# Design review of a nanobody against an Ignavibacteria sorting domain

The site on this target, a secretion system C-terminal sorting domain-containing protein from unclassified Ignavibacteria, posed a problem of mixed chemistry. Its strands and an adjoining loop presented aliphatic and aromatic side chains alongside lysines, polar residues and exposed backbone. A binder covering such a surface has to shield the greasy parts while compensating polar groups for the water they lose.

Target sequence: MAFDISGNLIGVASTQRVYKFDLASGDTTYLVTSKIKFAALALQPTTEDVWVSIDATTNNDRLYKINKETGDTIFVGNAGIGNSIIRALAFDDNGNLYGVYGEENVVSSFIKIDKSSGAASTVGTTNYRGVFGLTFSPDSITAVQPEPMKSSSYALFNNYPNPFNPSTVISYQLPENSFVSLKVYDVIGNEVATLVNELQTAGIKNVTFKLKDKELGSGIYFYQLKAGNFVQTKKMLLLK

Starting nanobody (VHH) sequence: EVQLVESGGGLVQAGGSLRLSCVASGITLDDNFVAWYRQPPGNERDWVATIFEDDTFYADSVKGRFTVSRDNAKNTLYLQMNSLEPEDTATYYCWDLQNDIWGQGTLVTVSS

Here is the predicted structure of the unmutated complex.
């Protein structure tokens, strides 16, 4: 997800589409439809070209650049990371492109991507598994390393895709075996779904939320994790 | 003991204003999901407003007249009610989603 200079929200879903979302109206415009699923997105500073990664069967290290006004799509190149999905992309203020890749159960790698060739160079590791987000601080790019690689704390992560239609993945971390409650609420506090209500083993968990689009409108929803004494709520945005 | 305690209710003439408070003890409200509900006499409890972090949401019937806010240092949720109407007469409750706990309520009566 990223904002363009006009304040429009530009995003990809686990679908074959790039979209533009008007936050005031909730309206959605699809900029590009592809036969290949898109995985991550970043907006290039100044040009506002939409850089995307993919989630396919093979050659998942491919990078594309999309003109957000015309939908014209250019293959940039391969990152050179094998058949790994680039799960996050971000530009810094100087126009350098960074990414994160890694399987759900493997420590994620932090890469810098050459804009002319798509080739990646490793910057480091995140010490976390299943990193799905990357953003740039105004000062500098910061690796996502708030904790050691050991699962020493409870955590609730941002959902992906966000915005979503019709499904998103909610991820969390358990430092020990825990009875877990994961529920979804609307803005008035009505429970619209119970996703998890069971004992789970320690580790990182991923849960898909898929809703019946005929019954819920576009807007903000909340997901809450309760595990042991840990409770945290985050918000997510449904786009139809 | 975990409690939410509402105060600031009373009798007010139509067009008047009131500020309700909800003080939490035994829990912190911090940036969590906290809401105001109201129950008109003889009716079901209706949603009024929600605050989560810096985001606020309002029922259509109160939008523009009511403002929800909180003071984390005082562990207190507020509802500023302006331009009150007789239809706003109700017992007002605060609710914390995280702990699933309700206050005892404070009565607001708006006379014409």
């Amino acid at each position: 997800m990223a904002f363009d200079i006009s304040g429009n929200l530009i995003g990809v879903a686990s679908t074959q589409r790039v979209y533009k979302f008007d936050l005031a109206s909730g309206d959605t415009t699809y900029l590009v439809t592809s036969k290949i699923k898109f995985a991550a997105l970043a907006l290039q500073p100044t040009t506002e070209d939409v850089w995307v990664s993919i989630d396919a069967t093979t050659n998942n290290d491919r990078l594309y650049k999309i003109n957000k006004e015309t939908g014209d799509t250019i293959f940039v190149g391969n990152a050179g990371i094998g058949n790994s999905i680039i799960r996050a992309l971000a530009f810094d203020d100087n126009g350098n492109l960074y990414g994160v890749y890694g399987e759900e159960n493997v420590v994620s790698s932090f890469i810098k991507i050459d804009k002319s060739s798509g080739a990646a160079s490793t910057v480091g590791t995140t010490n976390y598994r299943g990193v799905f987000g990357l953003t740039f601080s105004p000062d500098s790019i910061t690796a996502v390393q708030p904790e050691p690689m050991k699962s020493s704390s409870y955590a609730l992560f941002n959902n992906y895709p966000n915005p979503f239609n019709p499904s998103t993945v909610i991820s969390y971390q358990l430092p020990e075996n825990s009875f877990v409650s994961l529920k979804v609420y609307d803005v008035i506090g009505n429970e619209v779904a119970t996703l998890v209500n069971e004992l789970q083993t320690a580790g990182i968990k991923n849960v898909t939320f898929k809703l019946k689009d005929k019954e819920l409108g576009s807007g903000i929803y909340f997901y809450q994790l309760k595990a042991g004494n840990f409770v945290q709520t985050k918000k997510m945005l449904l786009l139809k | 003991e975990v409690q939410l305690v509402e105060s600031g209710g009373g009798l007010v003439q139509a067009g008047g204003s009131l500020r309700l408070s909800c003080v939490a003890s035994g829990i912190t409200l911090d940036d969590n999901f906290v809401a105001w509900y109201r129950q008109p006499p003889g009716n079901e409890r209706d949603w009024v407003a929600t605050i989560f972090e810096d985001d606020t949401f309002y029922a259509d019937s109160v939008k523009g007249r009511f403002t929800v806010s909180r003071d984390n240092a005082k562990n207190t949720l507020y509802l500023q009610m302006n331009s009150l109407e007789p239809e706003d007469t109700a017992t007002y409750y605060c609710w914390d989603l995280q702990n699933d706990i309700w206050g005892q309520g404070t009565l607001v009566t708006v006379s014409s």

Residues are numbered sequentially along each chain, not by an antibody scheme. All structures were modeled, and every statement about binding is a prediction drawn from them rather than a measurement.

In the starting model, binder Phe33 in CDR1 lay against target Val187, Ile188, Gly189 and Phe222. The binder's Tyr37 and Thr50 hydrogen-bonded to the backbone of the target loop, while its Trp47 and Trp95 packed against that loop. In CDR2, Phe52 and Phe57 met target Phe222 and its neighbors, and Asp55 paired with target Lys235. In CDR3, Leu97 rested on target Tyr185 and Gln98 on target Val231. Each design was compared with the reference, meaning the best binder up to that point.

1. In this binder, Q98N was predicted to boost binding. Gln98 had touched target Val231 and hydrogen-bonded through its backbone to target Lys226. Asn98 kept the Val231 contact and bonded instead to target Gln224 and Thr233, while binder Phe33 lost touch with target Ile188. The amide, now a methylene closer to the backbone, probably sat better among these polar strand residues. This design became the reference.

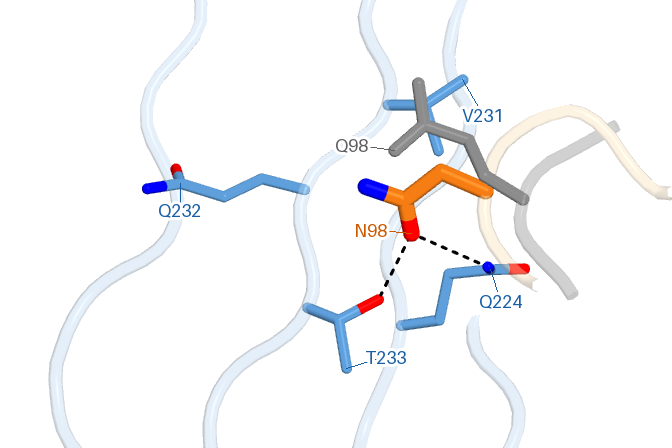
Q98N is shown with the old side chain in gray, the new one in orange, and target Gln224, Val231, Gln232 and Thr233 in blue. Here and below, any dashes link polar atoms that lie close in one sampled model; the text follows the consensus of the predictions, so the two can differ.

2. Introducing F33Y was expected to lower binding to the target. Tyr33 retained the phenylalanine's packing against target Val187, Gly189 and Phe222 and added hydrogen bonds to the backbone of Val187, Ile188 and Gly189. The contacts alone did not explain the decline, although burying a hydroxyl may have cost more than those bonds returned. Phe33 stayed.

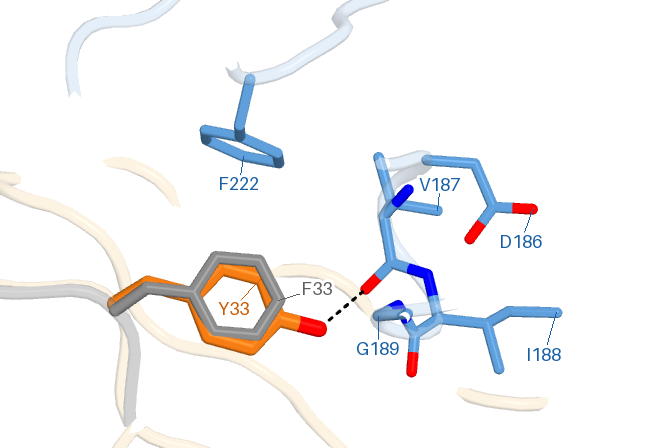
F33Y is shown beside target Val187, Ile188, Gly189 and Phe222.

3. The L97A variant showed much poorer predicted binding. In the reference, Leu97 lay against target Tyr185 and its backbone bonded to target Gln224. With alanine, the binder could not be placed reliably, so no new contacts could be read. A methyl group was presumably too short to cover the tyrosine ring. Leucine was retained.

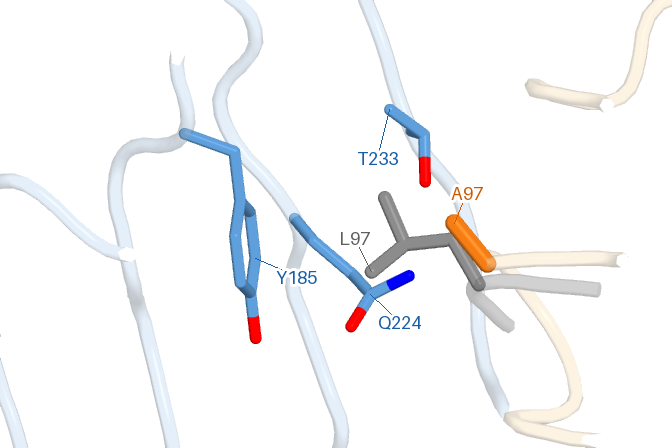
L97A is shown with target Tyr185, Gln224 and Thr233.

4. In this binder, F57W did not appreciably alter modeled binding. Tryptophan covered the same hydrophobic patch as phenylalanine, formed by target Val187, Ile220 and Phe222, while the binder's framework Trp47 lost contact with Val187. The patch apparently accepted a larger ring without rewarding it, and the replacement was not carried forward.

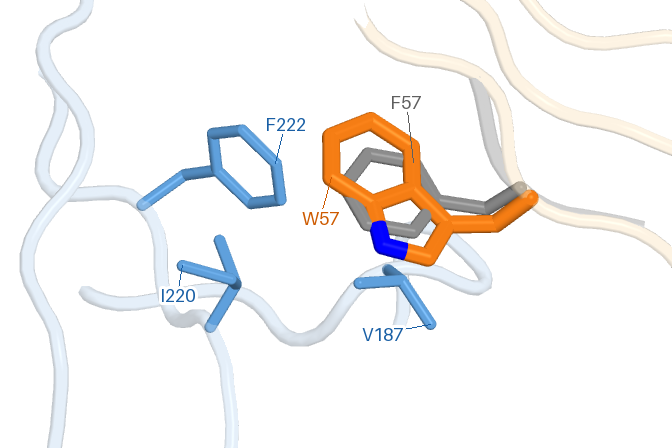
F57W is shown against target Val187, Ile220 and Phe222.

5. Introducing N98I lowered predicted binding. Isoleucine still touched target Val231, but the hydrogen bonds to target Gln224 and Thr233 gave way to a backbone bond to Lys226, and binder Phe33 regained target Ile188. This resembled the starting glutamine arrangement, suggesting that asparagine's polar contacts were worth more here than added hydrophobicity. Asn98 remained.

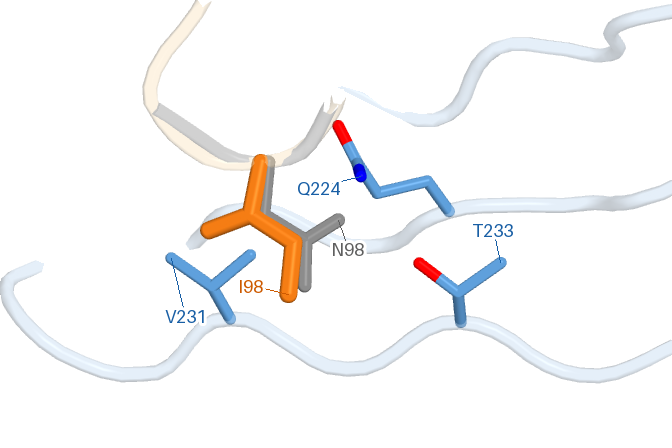
N98I is shown near target Gln224, Val231 and Thr233, with the old binder laid onto the new pose.

6. The F52R variant was predicted to bind far more poorly. Phe52 had packed against target Phe222, Thr233, Lys234 and Lys235, whereas the arginine design yielded no trustworthy pose. Removing the ring and bringing a positive charge toward the lysines probably both hurt. The reference stood.

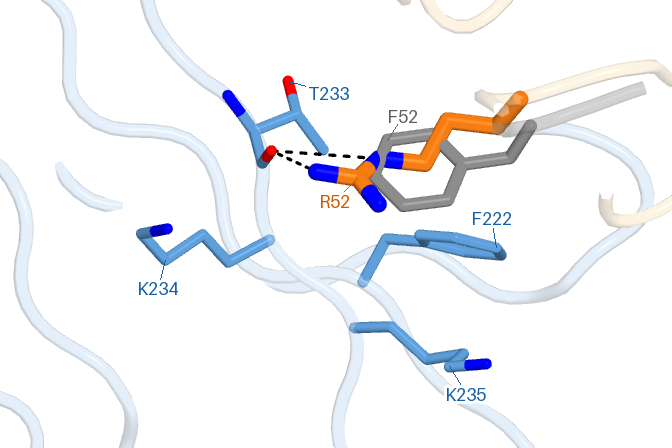
F52R is shown with target Phe222, Thr233, Lys234 and Lys235.

7. In this binder, F52D+F57W+W95S sharply reduced computed binding. The design removed the Phe52 ring from the surface around target Phe222 and the Trp95 ring from target Gly189, and its placement on the target was uncertain. Because F57W alone had been about neutral, the loss of these aromatics was the likelier cause, though their effects could not be separated. None of the replacements was kept.

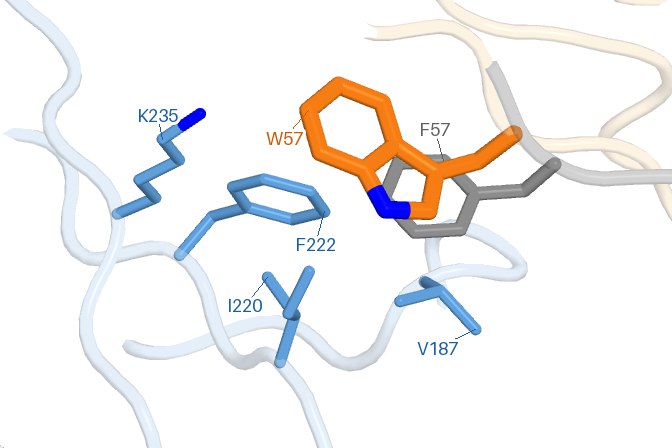
The F57W replacement in this design is shown with target Val187, Ile220, Phe222 and Lys235.

8. Introducing D31G was predicted to raise binding to the target. Asp31 in CDR1 had made no stable contact, and glycine only grazed target Thr233. Elsewhere, binder Phe33 recovered target Ile188, binder Trp47 lost target Val187, and binder Asn98 lost its bond to target Gln224. Glycine's backbone freedom may have let CDR1 settle differently, but these mixed changes gave no clear explanation. This design, carrying Q98N+D31G, became the reference.

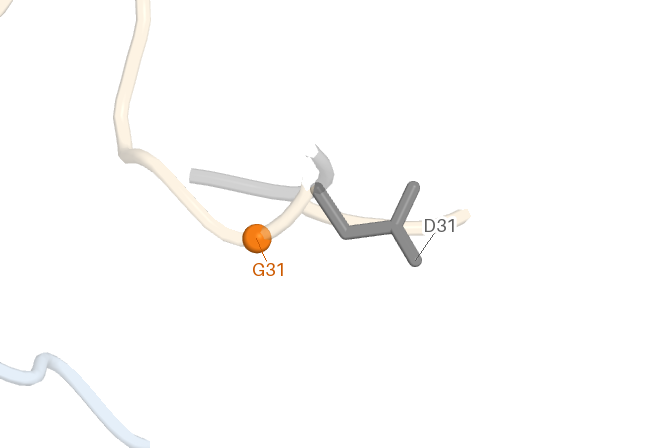
D31G is shown with no target residue close enough to be drawn.

9. The D54E variant showed essentially unchanged binding in the model. Neither aspartate nor glutamate at this CDR2 position engaged the target steadily, so lengthening the side chain while keeping its charge seemed to matter little. Asp54 stayed.

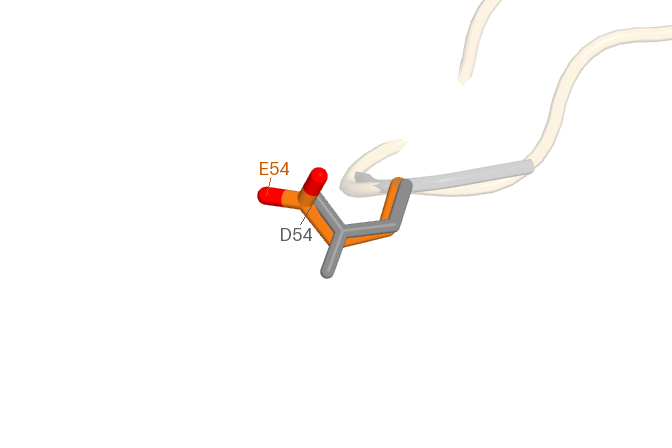
D54E is shown without target residues, none being within drawing range.

10. In this binder, F33L+F57W+N98F was predicted to reduce binding greatly. Leu33 reached only target Phe222, giving up the loop residues Val187, Ile188 and Gly189. Phe98 kept target Val231 but exchanged the hydrogen bond to Thr233 for a backbone bond to Lys226. Trp57 preserved the contacts of Phe57. Lost loop coverage and the lost polar contact could both have contributed, and the reference was unchanged.

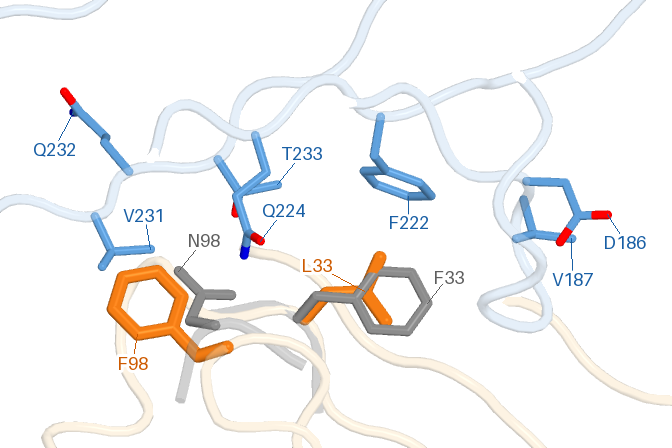
N98F and F33L are shown with target residues including Val187, Phe222, Gln224, Val231 and Thr233.

11. Introducing D30E+V34L+N99Y raised computed binding. Positions 30 and 34 in CDR1 and 99 in CDR3 had no persistent target contact before or after. However, binder Glu53 in CDR2 gained a salt bridge to target Lys235, joining binder Asp55 there. The benefit may therefore have come indirectly, through loop positioning, and no single replacement could be credited. All three entered the reference.

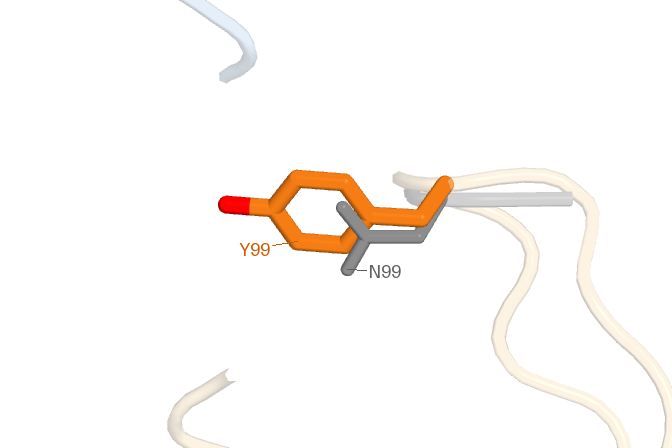
The N99Y replacement in this design is shown, with no target residue near enough to appear.

12. The T50R variant showed far poorer predicted binding. Thr50 in CDR2 had hydrogen-bonded to the backbone of target Val187, and with arginine no dependable complex emerged. A long, charged side chain probably could not fit where a small hydroxyl-bearing one had approached the loop. Threonine was kept.

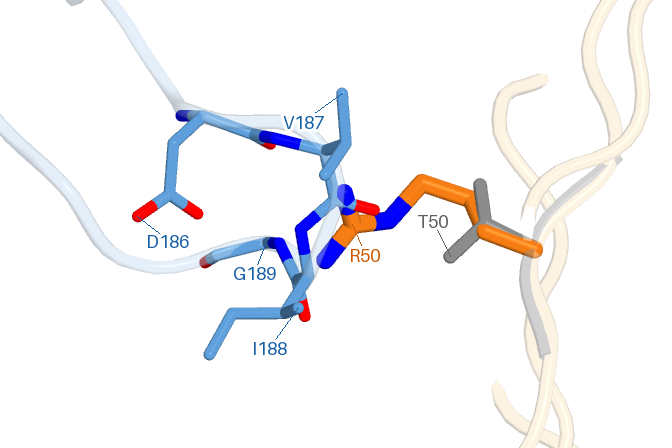
T50R is shown by target Asp186, Val187, Ile188 and Gly189, with the variant laid onto the earlier design's pose.

13. In this binder, F52W reduced modeled binding. Tryptophan kept the packing against target Phe222, Thr233, Lys234 and Lys235 and added a hydrogen bond to the Thr233 backbone. Binder Asp55 gained packing against Lys235, but binder Glu53 lost its salt bridge to that lysine. The bulkier ring may have disturbed the charge pairing by more than its new bond could repay. Phe52 remained.

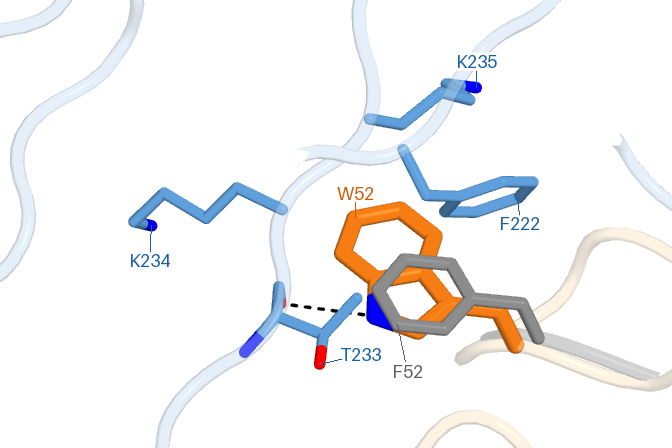
F52W is shown beside target Phe222, Thr233, Lys234 and Lys235.

14. Introducing F33L+D55Y+F57Y was expected to lower binding severely. Leu33 touched target Phe222 and Thr233 but again left the loop, although binder Leu97 picked up target Gly189. Tyr55 packed against target Lys235 in place of the aspartate's salt bridge, and the bridge from binder Glu53 also disappeared. Tyr57 held the same contacts as phenylalanine. Lost loop packing and charge pairing were plausible causes, but neither was isolated. The design was not adopted.

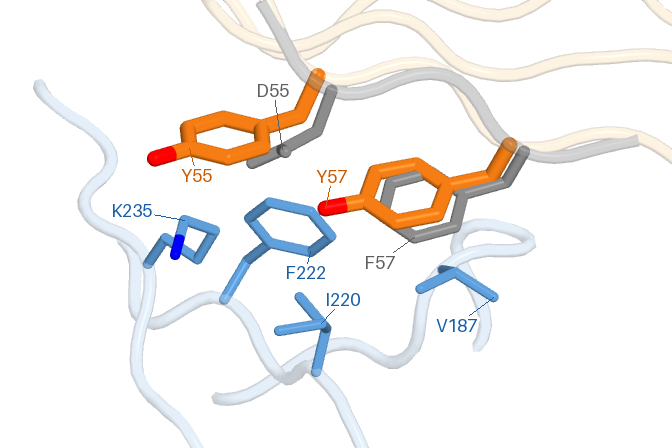
F57Y and D55Y are shown with target Val187, Ile220, Phe222 and Lys235.

The best binder overall was design 11, which carried D30E+D31G+V34L+Q98N+N99Y. It was predicted to bind far better than the starting nanobody, and its interface was modeled with confidence.

Final sequence: EVQLVESGGGLVQAGGSLRLSCVASGITLEGNFLAWYRQPPGNERDWVATIFEDDTFYADSVKGRFTVSRDNAKNTLYLQMNSLEPEDTATYYCWDLNYDIWGQGTLVTVSS

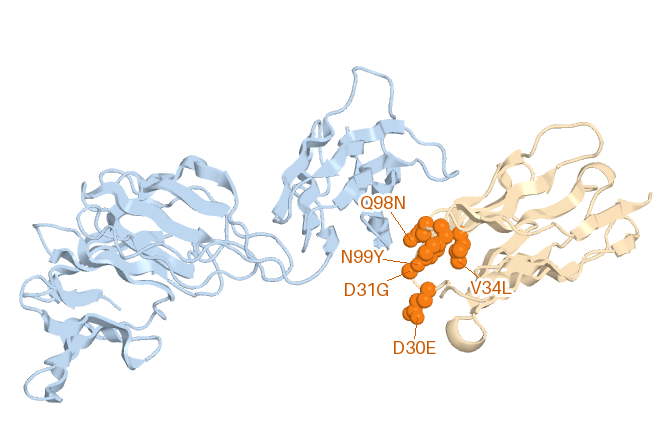
The whole final complex is shown with the target in pale blue, the binder in pale orange, and side chains that differ from the start as orange spheres.

The predictions favored an aromatic core around target Phe222. Phenylalanine was preferred at binder position 33, where it also covered the target's Val187 to Gly189 loop, and at 52, where it extended to target Lys235. Position 57 accepted either phenylalanine or tryptophan. Around this core, the models favored a small polar Thr50 against the loop backbone, a hydrophobic Leu97 on target Tyr185, the short amide of Asn98 by target Thr233, and acidic residues at 53 and 55 facing target Lys235. Binder Tyr37, Trp47 and Trp95 also held the loop, though none was varied alone.

The predictions argued against arginine at 50 or 52, tryptophan at 52, tyrosine at 33, alanine at 97 and isoleucine at 98. Combinations that removed interface aromatics also fared badly, and an added hydrogen bond was no guarantee of improvement. Beyond Asn98, the predicted gains came from leaving the core residues in place and changing positions with little or no target contact: Gly31, and Glu30, Leu34 and Tyr99 as a group.